Interviewer: How does an antibody grip a helical surface that mixes greasy side chains with acids and bases? Our target is a SiaC family regulatory phosphoprotein domain-containing protein from Lishizhenia.

Target: MDNLFIQATAKSPAIELDSLTGNLKIKGRLIPEDSDKFWIPVQNWVENYAKQPAAKTSFVFDIEYMNITSSKYILNCLYALNEVFLKEQNIEVIWRFKEGDVDVKEIGEDFAFMVKIPFEFCPYSEVEFAMAM

Starting antibody Fv: VH: EVQLQESGPSLVKPSQTLSLTCSVTGDSVDFLQWSWIRKFPGNKLEYMGYIYYKGKTYYHPSLKSRISITRDTSKNQYYLQLNSVTTEDTATYYCARGAFAYWGQGTSVTVSS VL: DIVLTQSPATLSVTPGDSVSLSCRASQSVSNRLHWYQQKSHESPRLLIKYASRLVSGIPSRFSGSGSGTDFTLSINSVETEDFGMYFCQQDYGDPPTFGGGTKLEIK

The two are predicted to dock like this:
Amino acid sequence: MDNLFIQATAKSPAIELDSLTGNLKIKGRLIPEDSDKFWIPVQNWVENYAKQPAAKTSFVFDIEYMNITSSKYILNCLYALNEVFLKEQNIEVIWRFKEGDVDVKEIGEDFAFMVKIPFEFCPYSEVEFAMAM
Amino acid sequence: EVQLQESGPSLVKPSQTLSLTCSVTGDSVDFLQWSWIRKFPGNKLEYMGYIYYKGKTYYHPSLKSRISITRDTSKNQYYLQLNSVTTEDTATYYCARGAFAYWGQGTSVTVSS
Amino acid sequence: DIVLTQSPATLSVTPGDSVSLSCRASQSVSNRLHWYQQKSHESPRLLIKYASRLVSGIPSRFSGSGSGTDFTLSINSVETEDFGMYFCQQDYGDPPTFGGGTKLEIK
């Protein structure tokens, strides 16, 4: 199946879904204006991938912000992959979130409990530097 | 705003089928988990089951032989069907979204001849 | 099934008192223990999730603590609107289960 790559915008994440390697990544601000138009192709891709997955799958979520509608589509993707995990146990999720962002962390923890796929929770801190010199 | 509302009969005879509807506004029943929970006389709560992704269901093992949870995404509703009821099924029935923050008002059902 | 035992069954207090409600699980539920309030003729309202996380919109006088098998809901300076039933609920094991409840009533 073809890979799916979508460049990030200020409101929508980068999508990097590689069927050959099983390296799946969603990065950035998960607040697309037309959530159905943005997410349906992504969910469809993941559902099709789950029919013939790579030998190992690593799904990385590197989240700056996420709205409620986006989280629902992400959960559907995880449910699709959960079917593969129950049979082959070759899927993992890496949930990256900004240190102190309780809301994003909690969404990931809820998802981890709703599926059997193992999650790794990776807080990150951003180094800011002075722009005025 | 998410709102859930139960509807159905308040009285059902033993051995009949209890059928309840949950009408949902402010959210789509095609996403997340949509649950049925009941509260018996004496304040005991029991989680009955839920419907989720692609119409898949989870049922409490003690109810598995007689429970059915289904949905109609075009009406944004989901349903409980409980077969072969007895007086032990007398309870207040709630629909709830699986994030635990949204419950319906509850509907009282009495099973009596 | 994982049994949740709540104590006391009834707690009689005066507004302004601080109280603690106990929930003990028959086996570890990690932090998957949640607290609900239910007033007469109302549906349950989620207060605390994951043992200690206060739900948005719930007054800060409510707090939760514990992990594993022993959990506590605390109410600092009970207000008149706080009277009613309190239930703990676990979703670590299948099926999810509820405690028998604690009734908080005016003395």

Designer: It has to cover the nonpolar patches without stranding charges. Structures and binding changes here are all computer predictions, not laboratory measurements. Numbering is sequential along each chain, and each variant is compared with the template, the best design so far. Residues labelled heavy or light are the antibody's; other contact residues are the target's.

Interviewer: What's heavy F31I, in CDR-H1, likely to do to binding?

Designer: Likely diminish it greatly. Heavy F31 rests against K72, Y73 and N76, and with isoleucine there is no reliable pose. The starting interface may depend on that broad ring.

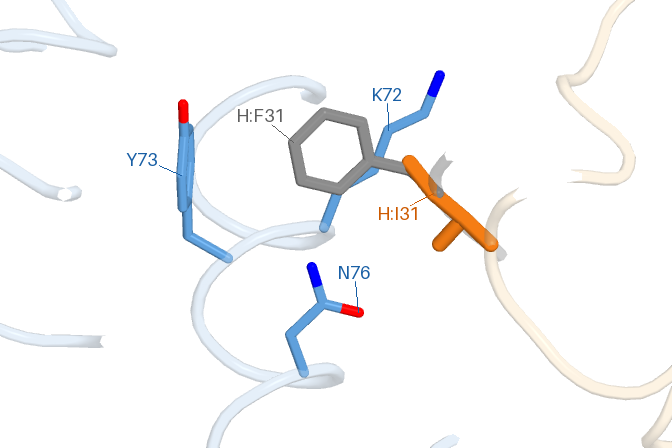
Heavy F31I beside target K72, Y73 and N76, with the old side chain gray, the new one orange and the target's residues blue. Each close-up shows one of several predicted models, with close polar atoms joined by dashes; only those that persist from model to model count as bonds in the text.

Interviewer: Is heavy L32W with heavy Q33N, also in CDR-H1, an upgrade?

Designer: Yes, a predicted upgrade, and the new template. Leucine lies against K72, whereas tryptophan reaches nonpolar L75, F111 and M114. Asparagine keeps glutamine's hydrogen bond to Y79, adds packing and a backbone bond there, and bonds to the M114 backbone. Both look useful, but their contributions can't be separated.

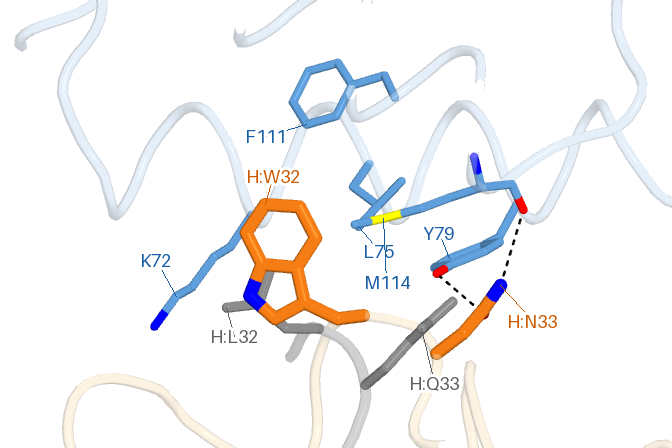
Heavy L32W and Q33N with target K72, L75, Y79, F111 and M114.

Interviewer: Would heavy F31S with light Y50W, in CDR-L2, help or hurt the interaction?

Designer: Neither, really, in the prediction. Serine keeps the K72 contact but gives up N76. Tryptophan covers A112 and F113 as tyrosine does, without hydrogen-bonding to their backbone. Perhaps heavy W32 now makes the heavy F31 ring dispensable.

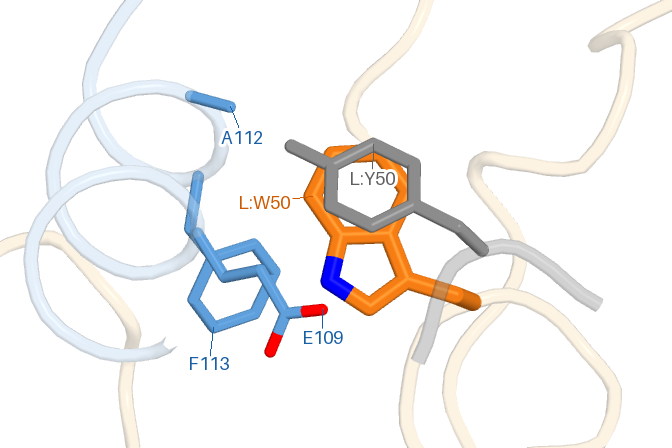
Light Y50W near target E109, A112 and F113.

Interviewer: How would you classify heavy F31D, Y53I and A99N together?

Designer: As strongly affinity-reducing in the model. No dependable pose remains. In the template, heavy F31 touches K72 and N76, and heavy A99 in CDR-H3 meets F113. Heavy Y53 in CDR-H2 hydrogen-bonds to E47 and lies across N76, Y79 and A80. Isoleucine lacks its ring and hydroxyl, but any of these replacements could be responsible.

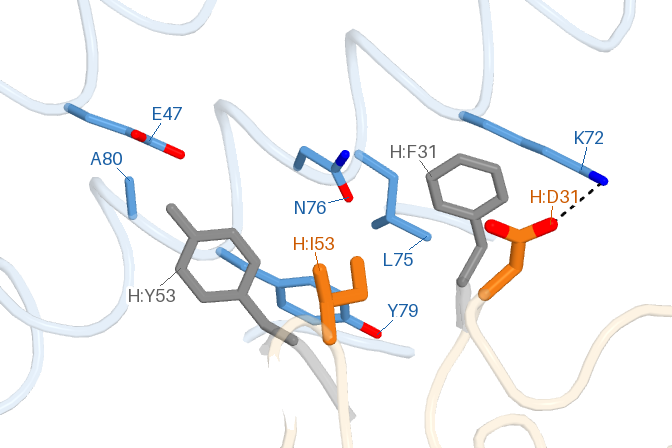
Heavy Y53I and F31D with target E47, K72, L75, N76, Y79 and A80.

Interviewer: What should light D94P, in CDR-L3, do to binding?

Designer: Likely diminish it. Aspartate only grazes K116, and proline makes no lasting contact. Elsewhere, heavy N33 loosens on Y79 and light K49 leaves F113. Proline may distort the loop, or the negative charge near K116 may matter.

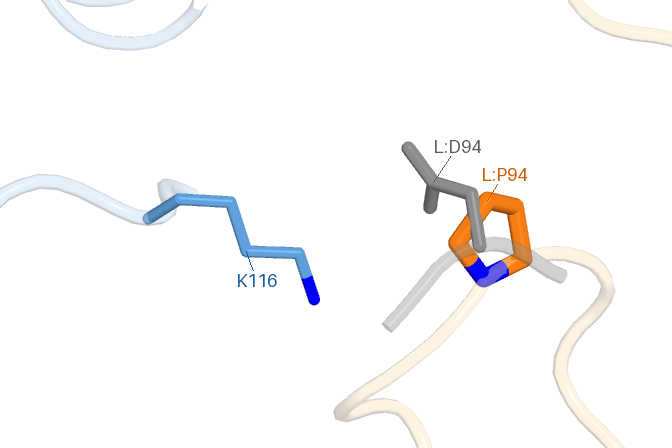
Light D94P near target K116.

Interviewer: Is light Y92L, in the same loop, an upgrade?

Designer: No, more of a predicted sidegrade. Both side chains merely brush K116, so the ring seems to contribute little.

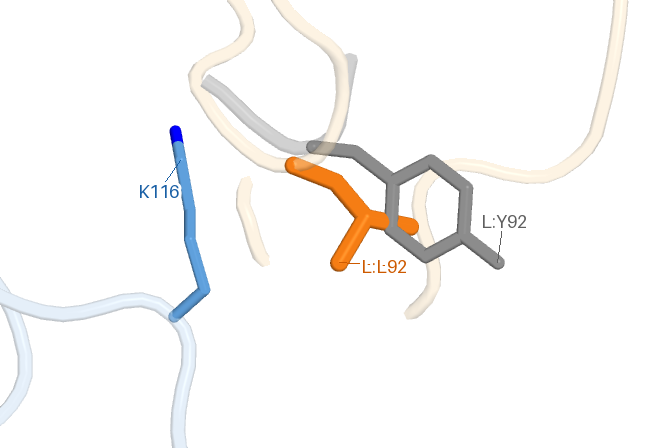
Light Y92L near target K116.

Interviewer: Would light Y50Q help or hurt?

Designer: It's expected to hurt. Glutamine still touches F113 but loses the A112 packing and both backbone hydrogen bonds. Heavy N33 also releases Y79, though light R53 gains a salt bridge to D110. Since tryptophan is tolerated without those backbone bonds, aromatic coverage is probably what counts.

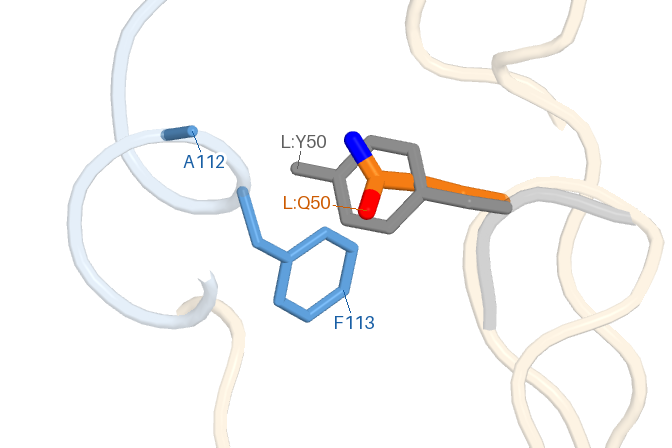
Light Y50Q with target A112 and F113, the old binder laid onto the new pose.

Interviewer: Classify heavy Y52H, in CDR-H2, combined with light D91E and Y92L, in CDR-L3.

Designer: Neutral for predicted affinity. Histidine stays against Y79 but drops tyrosine's hydrogen bond to E83. Glutamate keeps the backbone bond to K116 and adds F113 packing, while leucine's backbone now bonds to K116 too. Heavy D30 pairs with K72, but heavy N33 loses Y79. Gains and losses may cancel.

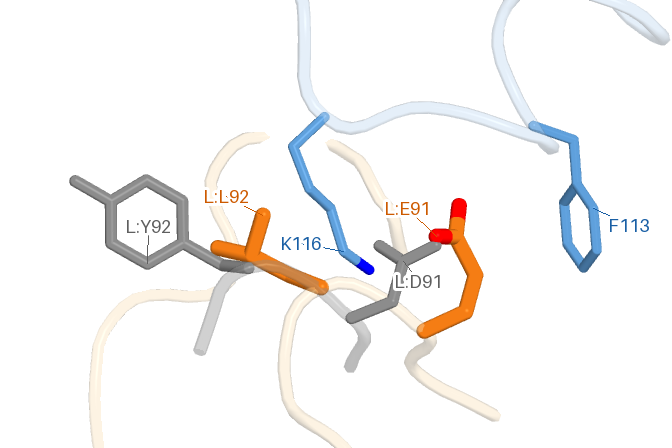
Light D91E and Y92L with target F113 and K116.

Interviewer: What's heavy A99G likely to do?

Designer: Likely enhance binding greatly, and it becomes the template. Alanine presses on F113, whereas glycine only skims F113 and M114. Heavy N33 also loses its Y79 packing, and light Y50 its bond to A112, so the contacts don't explain the gain. Removing the methyl group may relieve crowding or let CDR-H3 bend more favorably.

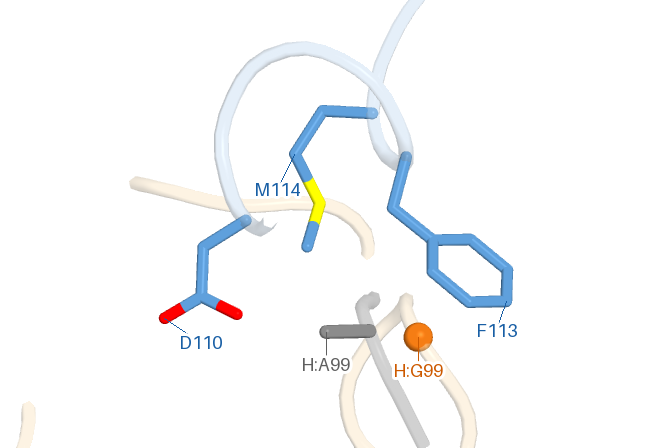
Heavy A99G near target D110, F113 and M114.

Interviewer: Are light D91N and G93D together an upgrade?

Designer: No, a sidegrade by prediction. Asparagine retains the backbone bond to K116, packs against F113 and bonds to its backbone. The new aspartate, like glycine, hardly reaches K116, and heavy N33 loses its M114 bond. Extra contacts needn't mean a better interface.

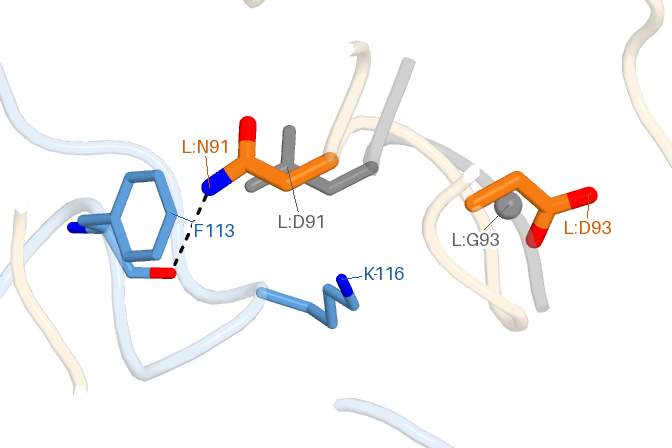
Light D91N and G93D with target F113 and K116.

Interviewer: Would heavy G99F with light H34Y, in CDR-L1, help or hurt?

Designer: Hurt, according to the model. Phenylalanine gains packing on M114, and tyrosine meets F113 as histidine does. But heavy W32 loses its D110 packing and backbone bond to Y79, and D110's salt bridge switches from heavy R97 to light K49. Crowding at heavy 99 would fit, though the tyrosine may contribute.

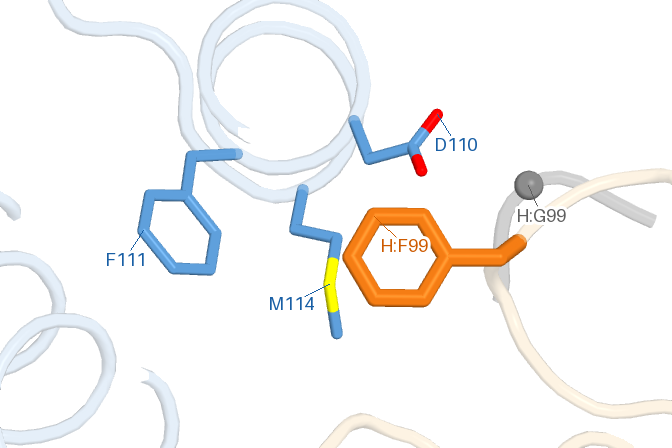
Heavy G99F with target D110, F111 and M114, the old binder laid onto the new pose.

Interviewer: Where would you class heavy Y53P with heavy G99A?

Designer: As sharply affinity-reducing in the prediction, with no credible pose. Restoring alanine undoes the earlier gain, but the previous template docks with that alanine and differs from this variant only at heavy 53. That implicates proline, which can't reproduce tyrosine's bond to E47 or its coverage of N76, Y79 and A80, and may bend the loop.

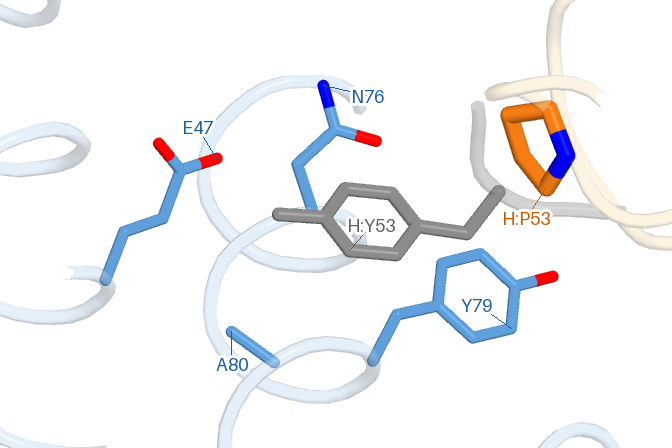
Heavy Y53P with target E47, N76, Y79 and A80, the variant laid onto the earlier design's pose.

Interviewer: What's heavy F31I with light D91N likely to do on this template?

Designer: Likely nothing much. Phenylalanine now contacts only K72, and isoleucine does the same. Asparagine again adds F113 contacts, while heavy W32 and N33 lose hydrogen bonds to Y79. The contrast with the starting design suggests that the interface now leans less on heavy 31.

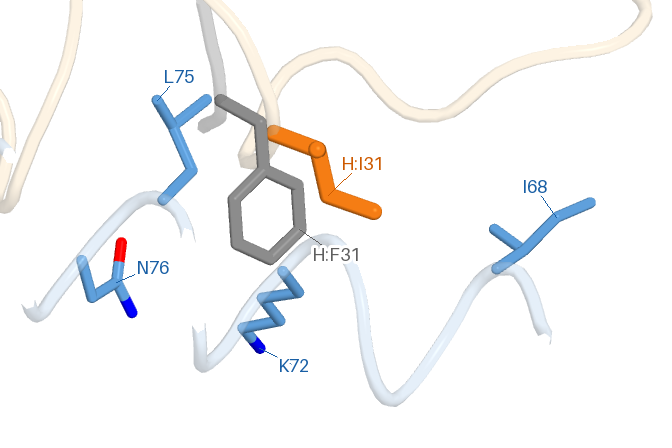
Heavy F31I near target I68, K72, L75 and N76.

Interviewer: Is heavy F31I with light R53E and S56R, both in CDR-L2, an upgrade?

Designer: Yes, a predicted upgrade, so it becomes the template. Isoleucine keeps the K72 contact, and heavy D30 gains a salt bridge there. Light S56 scarcely reaches E106, but arginine bridges to D103 and E106 and lies against V102. Light R53E gives up F121 packing and turns a salt bridge with E109 into a like-charge encounter. The new arginine plausibly outweighs that, though no variant isolates it.

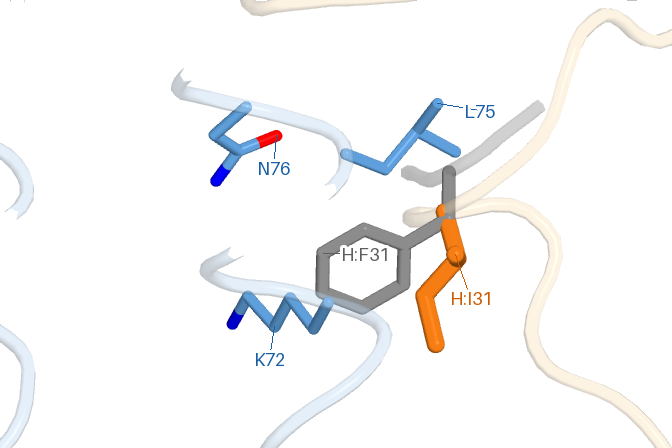
Heavy F31I near target K72, L75 and N76.

Interviewer: Which design comes out best overall?

Designer: That one, predicted to bind far better than the start, with a confidently modelled interface. It carries heavy F31I, L32W, Q33N and A99G, plus light R53E and S56R.

Final antibody Fv: VH: EVQLQESGPSLVKPSQTLSLTCSVTGDSVDIWNWSWIRKFPGNKLEYMGYIYYKGKTYYHPSLKSRISITRDTSKNQYYLQLNSVTTEDTATYYCARGGFAYWGQGTSVTVSS VL: DIVLTQSPATLSVTPGDSVSLSCRASQSVSNRLHWYQQKSHESPRLLIKYASELVRGIPSRFSGSGSGTDFTLSINSVETEDFGMYFCQQDYGDPPTFGGGTKLEIK

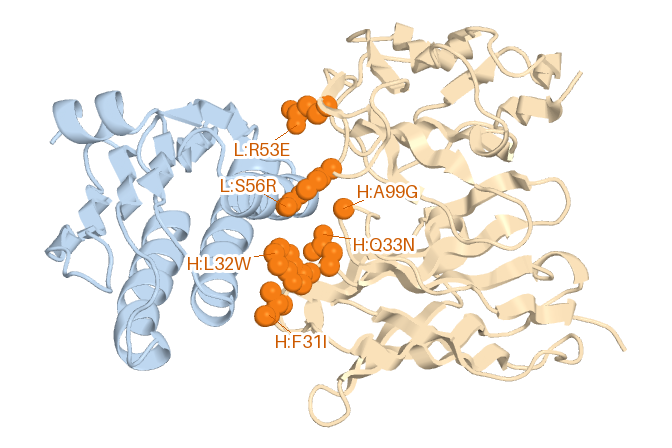
The whole final complex, with the target pale blue, the binder pale orange and side chains that differ from the start as orange spheres.

Interviewer: So what does this target want from a binder?

Designer: The predictions favor aromatic cover for its nonpolar patches: tryptophan at heavy 32 against L75, F111 and M114, tyrosine at heavy 53 across N76 and Y79 with a bond to E47, and an aromatic at light 50 on F113. Heavy N33 supplies hydrogen bonds alongside, and heavy 99 does best as glycine.

Around that core, the favored design matches charges. Heavy K54, K56 and R97 meet E47, E83 and D110, light K49 meets E109, and light R56 meets D103 and E106. Heavy D30 and light D94 pair with K72 and K116.

Light 91 to 93 look tolerant, as does heavy 31 in the later templates. The predictions argue against proline at heavy 53 or light 94, glutamine at light 50 and, less certainly, bulk at heavy 99.